# Nanobody design against a cyanobacterial GCN5 family acetyltransferase

Target, a GCN5 family acetyltransferase from Cyanophyceae: MQLRQANIDDIDFILSQERRDEYATFITLWSRDEHNKNITNPDKRYFIIENESGQPSGYVILSGLQSLNRSIELTRIVVTKPGSGYGKRVLPILIKMIFDEYKAHRLWLDVFEHNQRARYVYQTCGFKEEGVLREAVKQGDNYSSLVIMSILESEYYTANT

Starting nanobody (VHH): QVQLQESGGGLVQAGGSLRLSCTYSGQIFDVGAFGWFRQAPGKERETVATIYVANGGTQYADAVKGRFTISRDNAKDTVYLEMNSLKPEDTAVYYCASLSDVRFLGGSANWGQGTQVTVSS

Here is the predicted structure of the unmutated complex.
């Protein structure tokens, strides 16, 4: 399993994953034009998750690559087999790349407050919860809160030495 | 795991009403939303209505907005779809689903077996 940097030809695959019914309920859908703009943005980076056979199995979007604070956001991670454990296997690979190759000081993400499974998995990968964005996302005609989680550079290298 | 069982489908004349029920069991700890979906013969399955677990918010497909209402009764572990002003194009197999939040790690859907709704002209 590996991460390949995506190009504009991969956007059809990304759109096909985002428009599945079980994903669309929770993902803010970006148009093709928005994805085209984002994939060419030097502050962002798209990756395709490839299985052992080299087949596309998901994608990743990072933001903040130009941050002077060296603070990178995991903006999106999507896998083609939900519940398969692929996300849990990809996270260590992604974390290593972000600290070792991109020289981040901080890797962060947000997750719905009620999503206890995701919060647990992120915690097992070394993420620590640092705060709550109260009612930050509209879901239907009501609002939900997000939890902010992060790994710091010092924490990553201490855990891996 | 969540198990889902739909009921309340049937034959109804145009302009009529039906209420679908979806009884769920098992742990809903990872469930972010419940949804009603439908699939007409030869067509792709489409979302009809969604109710979010944490905030109770609801969302509807444009084709059913103002005619259908999704609700949840936690005491009965049941999600409802009230369907009013039914049209022949509402004819489909209706599925209940529990949806896990896939935003960051991927998730899963658990589907019921489906219940047929047929709207005659």
């Amino acid at each position: 399993m590996q991460l390949r940097q995506a190009n504009i030809d991969d956007i059809d695959f990304i759109l096909s994953q985002e428009r599945r019914d079980e994903y669309a309920t929770f993902i803010t859908l970006w148009s093709r034009d928005e994805h085209n703009k984002n994939i060419t943005n030097p502050d962002k980076r798209y990756f395709i998750i490839e299985n052992e056979s080299g087949q596309p199995s998901g994608y990743v979007i990072l933001s903040g690559l130009q941050s002077l604070n060296r603070s990178i956001e995991l903006t999106r991670i999507v896998v083609t087999k939900p519940g398969s454990g692929y996300g849990k296997r990809v996270l260590p690979i992604l974390i290593k790349m972000i600290f070792d190759e991109y020289k981040a000081h901080r890797l962060w993400l947000d997750v719905f407050e009620h999503n206890q499974r995701a919060r647990y998995v992120y915690q097992t990968c070394g993420f620590k919860e640092e705060g709550v964005l109260r009612e930050a996302v509209k879901q239907g005609d009501n609002y939900s809160s997000l939890v902010i989680m992060s790994i710091l550079e010092s924490e990553y290298y201490t855990a891996n030495t | 795991q969540v198990q889902l069982q739909e009921s309340g489908g049937g034959l109804v004349q145009a302009g009529g009403s039906l209420r679908l029920s979806c009884t769920y069991s098992g742990q809903i700890f990872d469930v972010g939303a419940f949804g009603w979906f439908r699939q007409a013969p030869g067509k792709e399955r489409e979302t009809v209505a969604t109710i979010y677990v944490a905030n109770g918010g609801t969302q509807y497909a444009d084709a059913v907005k103002g005619r259908f209402t999704i609700s949840r009764d936690n005491a009965k572990d049941t999600v409802y779809l009230e369907m009013n002003s039914l049209k022949p194009e509402d004819t489909a197999v209706y599925y209940c689903a529990s949806l896990s939040d896939v935003r960051f790690l991927g998730g899963s859907a658990n589907w019921g077996q489906g219940t047929q709704v047929t709207v005659s002209s």

The starting nanobody's CDR2 lies against target Thr25, Phe26, His114 and the stretch from Gln139 to Ser144. CDR3 reaches target strand residues Ile77, Asp110 and Phe112 and the helix bearing Ala118, Val121 and Tyr122, while the framework meets target Asp21. Numbering is sequential along each chain and follows no antibody scheme.

All structures and binding effects here are computed predictions, not laboratory measurements. Each design is built on, and compared with, the best one so far, called the reference.

## CDR1 and the central stretch of CDR3

Design 1 combines Gly32 to Trp, Ala33 to Thr and Leu105 to Ile. In CDR1, Gly32 grazes target Phe26 and His114, and Ala33 grazes target Thr25 and Phe26. In CDR3, Leu105 rests against target Ala118, Val121 and Tyr122. The predicted effect is a looser hold on the target. No reliable pose emerges, and the loss cannot be assigned to any one substitution.

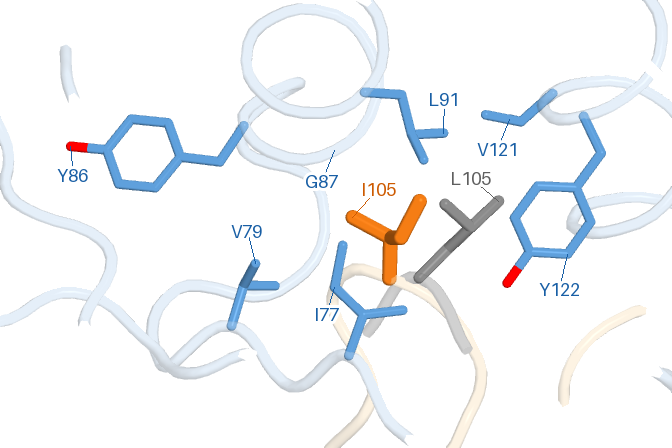
Leu105 to Ile near target Ile77, Val121 and Tyr122, with the old side chain gray, the new one orange and target residues blue. Each close-up shows one of several predicted models, with close polar atoms joined by dashes; only those that persist from model to model count as bonds in the text.

Design 2 changes Val102 to Gly, removing a side chain that lies against target Tyr23 and Ile27. The modelled complex is more stable, and this becomes the reference. Gly102 only brushes target Phe26 and Ile27, and the nanobody shifts. Binder Phe104 now lies along the target helix from Arg117 to Tyr122, and binder Leu105 forms backbone hydrogen bonds with target Ile77 and Val79. Binder Tyr52 gives up its hydrogen bond to target Thr25. Glycine's small size and flexibility may let CDR3 settle into a better position.

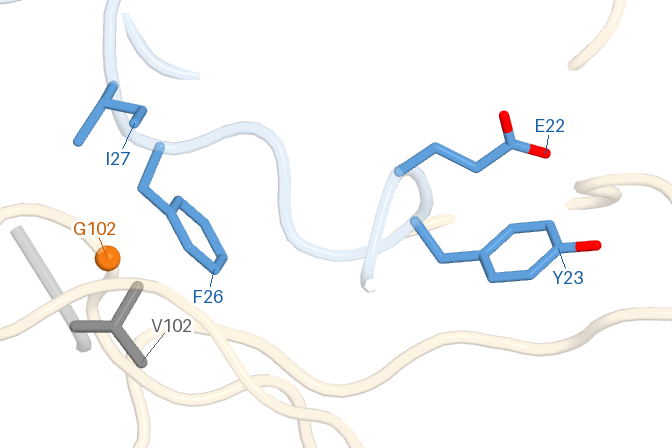
Val102 to Gly beside target Glu22, Tyr23, Phe26 and Ile27.

Design 3 carries Leu105 to Val. Besides making those backbone bonds, the leucine touches target Ile77 and Gly87. This design is predicted to underperform the reference by a wide margin, and its placement is uncertain. Valine is shorter and branches next to the backbone, so it may both lose reach and crowd the backbone pairing.

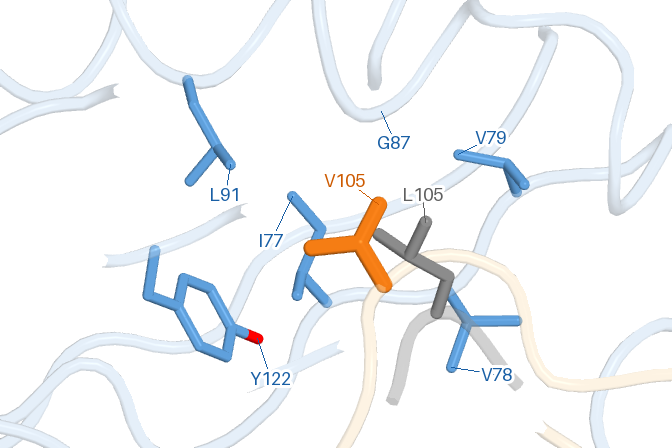
Leu105 to Val among target Ile77, Val79, Gly87 and Leu91.

Design 4 changes Phe104 to Gln, where the ring covers target Arg117, Ala118, Val121 and Tyr122. Computed binding trails the reference badly. There is no dependable structure to inspect, but a flexible polar amide is probably a poor replacement for an aromatic ring on this largely nonpolar helix face.

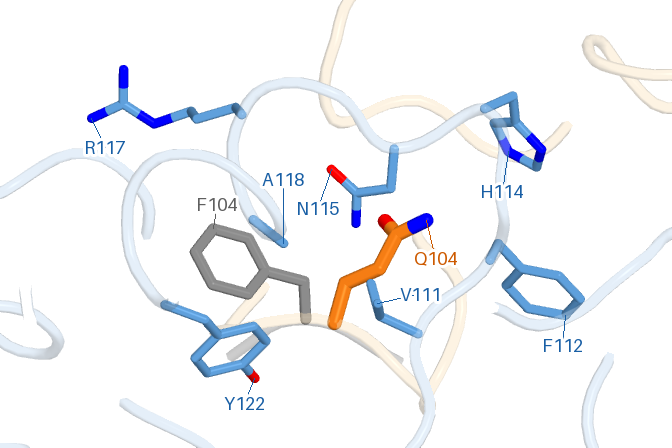
Phe104 to Gln near target Arg117, Ala118 and Tyr122.

Design 5 combines Asp101 to Asn, Gly102 to Tyr and Leu105 to Ile. Asp101 contacts target Phe112 and hydrogen-bonds to target Asn115, Gly102 skims target Phe26 and Ile27, and Leu105 pairs with the backbone of target Ile77 and Val79. The predicted outcome is a large loss of engagement, with no trustworthy pose. The lost charge, the added bulk or the altered branching could each contribute.

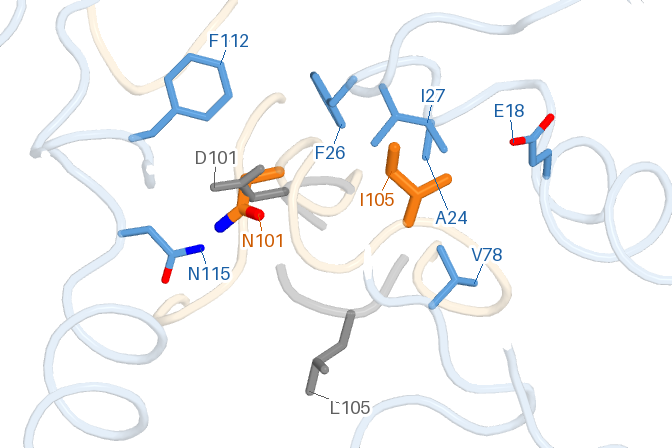
Leu105 to Ile and Asp101 to Asn, laid onto the earlier design's pose, with target Phe26, Val78, Phe112 and Asn115.

## CDR2 and the patch around target Leu91

Design 6 brings together Tyr52 to Phe, Ala54 to Pro and Leu105 to Phe. Tyr52 sits against target Phe26, Gln139 and Gly140, Ala54 against target His114, and Leu105 against target Ile77 and Gly87. The expected effect is a tighter hold, and all three substitutions pass into the new reference.

Phe52 keeps the tyrosine's partners and adds target Thr25, while Pro54 stays on target His114. Phe105 retains the backbone bond to target Val79, loses the one to Ile77, and extends to target Lys88, Leu91 and Val121. Binder Phe37 and Arg45 recover their starting contacts with target Asp21, the arginine through a salt bridge. The larger ring at 105 plausibly fills a hydrophobic patch, though this design alone cannot separate the substitutions.

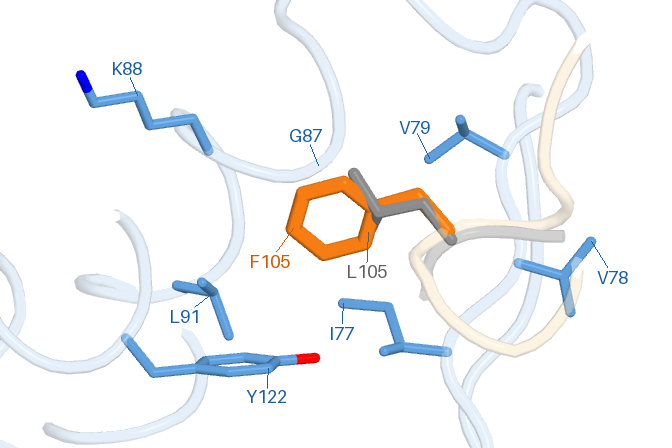
Leu105 to Phe among target Ile77, Val79, Gly87, Lys88 and Leu91.

Design 7 changes Asn55 to Phe. The asparagine leans on target Asn142, bonds to it through its own backbone, and also hydrogen-bonds to target Ser144 and the backbone of Tyr143. Following the substitution, the complex is predicted to be more stable, making this the reference. Only the backbone bond to target Asn142 survives, and binder Asp101 loses some packing against target Asn115. These contacts do not explain the gain.

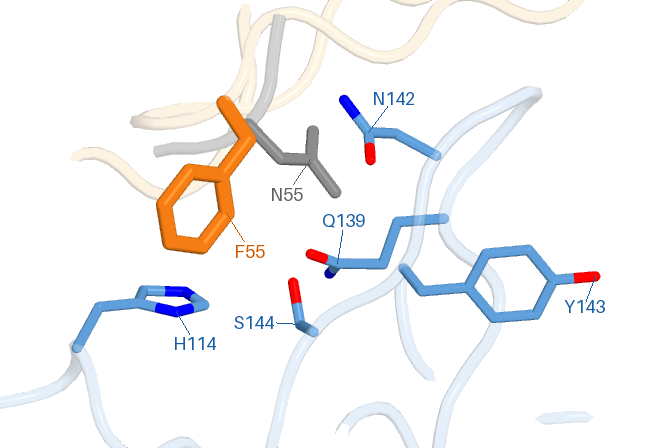
Asn55 to Phe beside target Asn142, Tyr143 and Ser144.

## CDR3 near target Glu22 and Phe112

Design 8 carries Gly107 to Arg, at a position in light contact with target Arg20, Glu22 and Pro82. It greatly underperforms the reference in modelled binding. The arginine lies against target Tyr23, Ala24 and Ile27, but the framework contacts with target Asp21 vanish, salt bridge included, and binder Phe52 leaves target Thr25. Making room for the long side chain seems to cost more than its new contacts return.

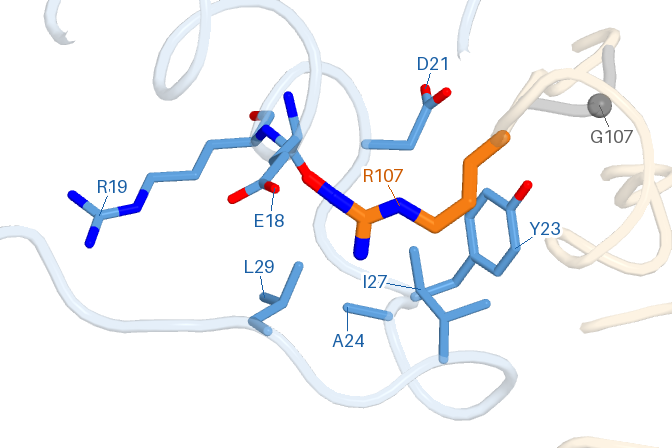
Gly107 to Arg near target Asp21, Tyr23, Ala24 and Ile27.

Design 9 changes Gly102 to Arg, where the glycine just reaches target Glu22, Tyr23, Phe26 and Ile27. Predicted binding falls far behind the reference, and the pose is unresolved. Since valine also fares worse than glycine, this position probably needs minimal bulk or a freely turning backbone.

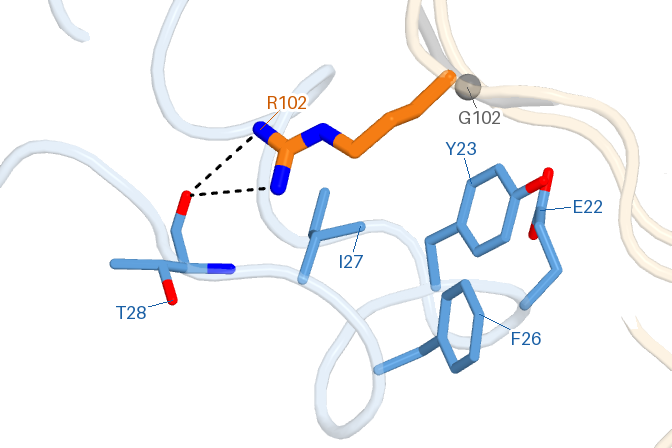
Gly102 to Arg beside target Glu22, Tyr23, Phe26 and Ile27.

Design 10 changes Asp101 to Phe, replacing a residue that touches target Phe112 and hydrogen-bonds to target Asn115. The computed outcome is a steep loss of engagement, without a reliable structure. A phenyl ring cannot make that hydrogen bond and may be too large for the space.

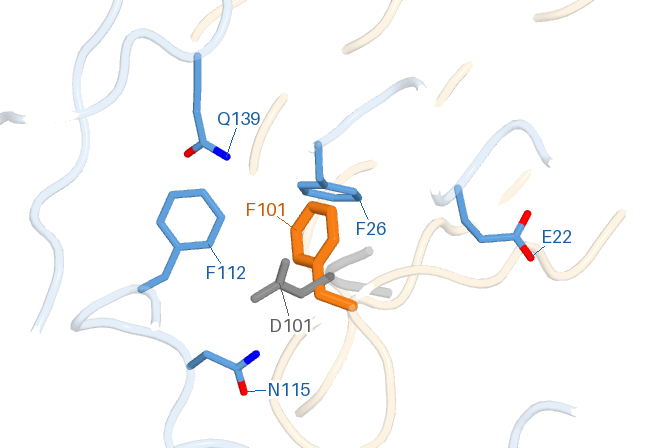
Asp101 to Phe, laid onto the earlier design's pose, with target Phe26, Phe112 and Asn115.

## The loops facing target Asp141, Leu91 and His114

Design 11 changes Gly57 to Ala in CDR2, on the fringe of target Gln139, Asp141 and Asn142. The predicted hold is much looser, and the nanobody cannot be placed with certainty. Neighboring binder Thr58 pairs with the backbone of target Asp141, and the loop may need glycine's flexibility to present it.

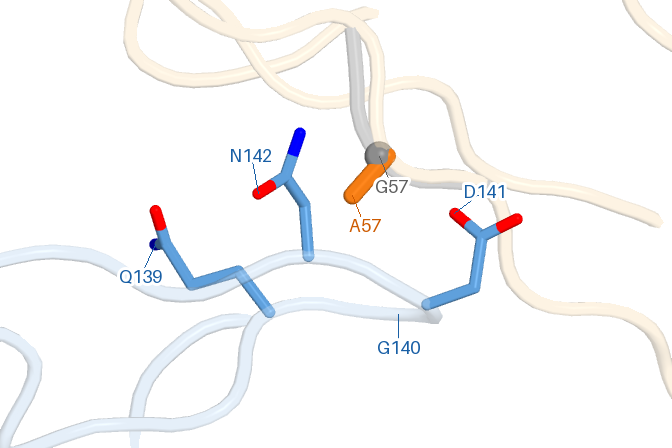
Gly57 to Ala, laid onto the earlier design's pose, with target Gln139, Gly140, Asp141 and Asn142.

Design 12 returns Phe105 to Leu. In the reference, the ring contacts target Ile77, Gly87, Leu91 and Val121. With leucine, the modelled complex is less stable. Leu105 keeps target Ile77, Gly87 and the backbone bond to Val79, but falls short of Leu91 and Val121. A new backbone bond between binder Gly102 and target Glu22 does not make up the difference. This single reversal shows that Phe105 contributes in its own right, probably through its longer hydrophobic reach.

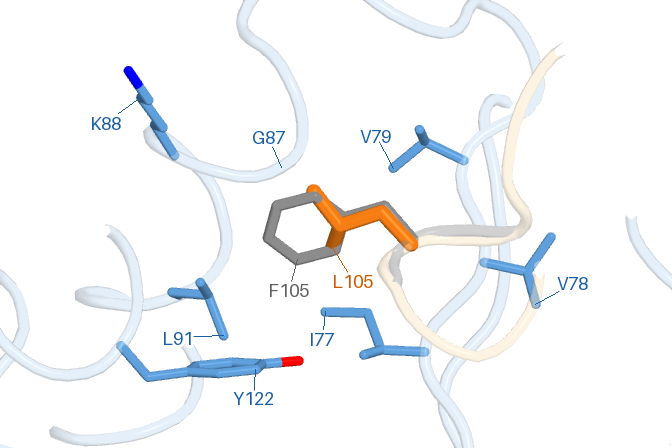
Phe105 to Leu among target Ile77, Val79, Gly87 and Leu91.

Design 13 carries Gly32 to Pro, Phe52 to Val and Phe105 to Trp. Gly32 grazes target Phe26, Phe52 spans target Thr25, Phe26, Gln139 and Gly140, and Phe105 covers target Ile77, Gly87, Leu91 and Val121. The design is predicted to underperform the reference severely and yields no credible pose. Proline could distort CDR1, valine could leave a gap, and tryptophan could overfill its site, but none is tested alone.

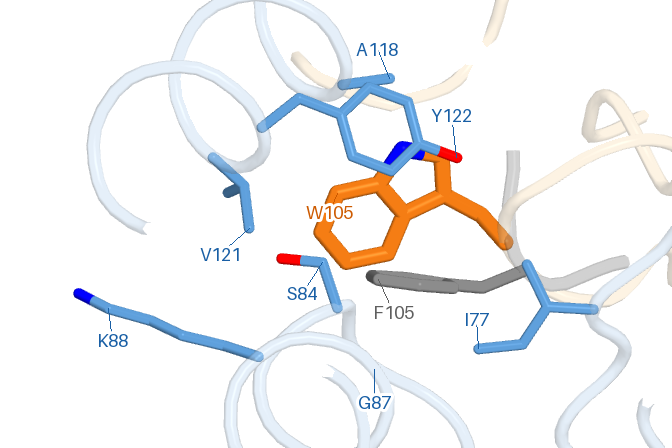
Phe105 to Trp near target Ile77, Gly87, Val121 and Tyr122.

Design 14 changes Pro54 to Thr, where the proline rests on target His114. Expected binding trails the reference. Threonine keeps that contact, and binder Phe55 and Gln59 gain interactions with the target between Gly140 and Ser144, while binder Leu99 loses target Phe26. Proline's value may lie in restraining the shape of CDR2.

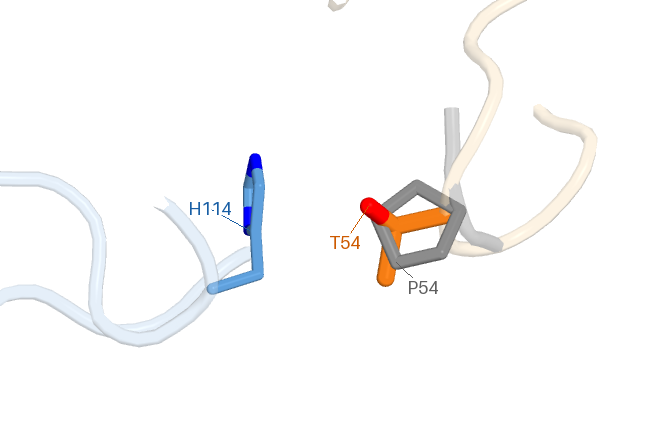
Pro54 to Thr beside target His114.

Design 15 changes Pro54 to His, again opposite target His114. The predicted outcome for engagement is a loss. The new histidine still meets that residue, and binder Phe55 gains packing with target Asn142, but binder Arg103 loses target Ile27. As with threonine, a less rigid loop is a plausible cause.

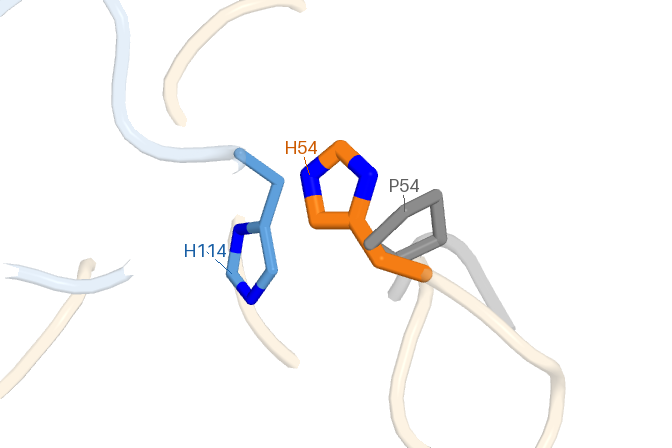
Pro54 to His beside target His114.

## The whole interface

The best overall is design 7, which carries Tyr52 to Phe, Ala54 to Pro, Asn55 to Phe, Val102 to Gly and Leu105 to Phe. It is predicted to bind far better than the starting nanobody, and its interface is modelled with confidence.

Final sequence: QVQLQESGGGLVQAGGSLRLSCTYSGQIFDVGAFGWFRQAPGKERETVATIFVPFGGTQYADAVKGRFTISRDNAKDTVYLEMNSLKPEDTAVYYCASLSDGRFFGGSANWGQGTQVTVSS

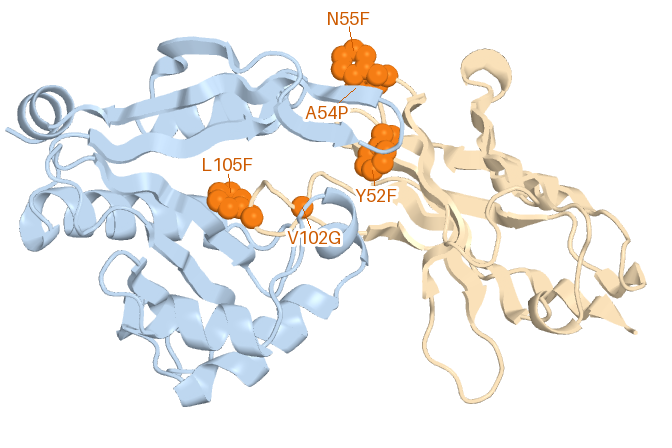
The whole final complex, with the target pale blue, the binder pale orange and side chains that differ from the start as orange spheres.

The predictions favor adjacent aromatic anchors in CDR3: Phe104 on the target helix around Ala118 and Tyr122, and Phe105 reaching target Leu91 and Val121 while its backbone pairs with target Val79. The favored design keeps polar partners beside them, with binder Asp101 hydrogen-bonded to target Asn115 and binder Arg103 in a salt bridge with target Asp110.

In CDR2, the predictions prefer proline at 54 to threonine or histidine and, for unclear reasons, phenylalanine at 55 to asparagine. An aromatic ring at binder position 52 bridges target Phe26 and Gln139, though its contribution is never isolated.

They argue against shorter aliphatic side chains at binder position 105, a polar amide at 104 and an aromatic ring at 101. They also favor glycine at binder positions 57, 102 and 107. These residues make little contact themselves, yet every larger side chain tried there weakens predicted binding.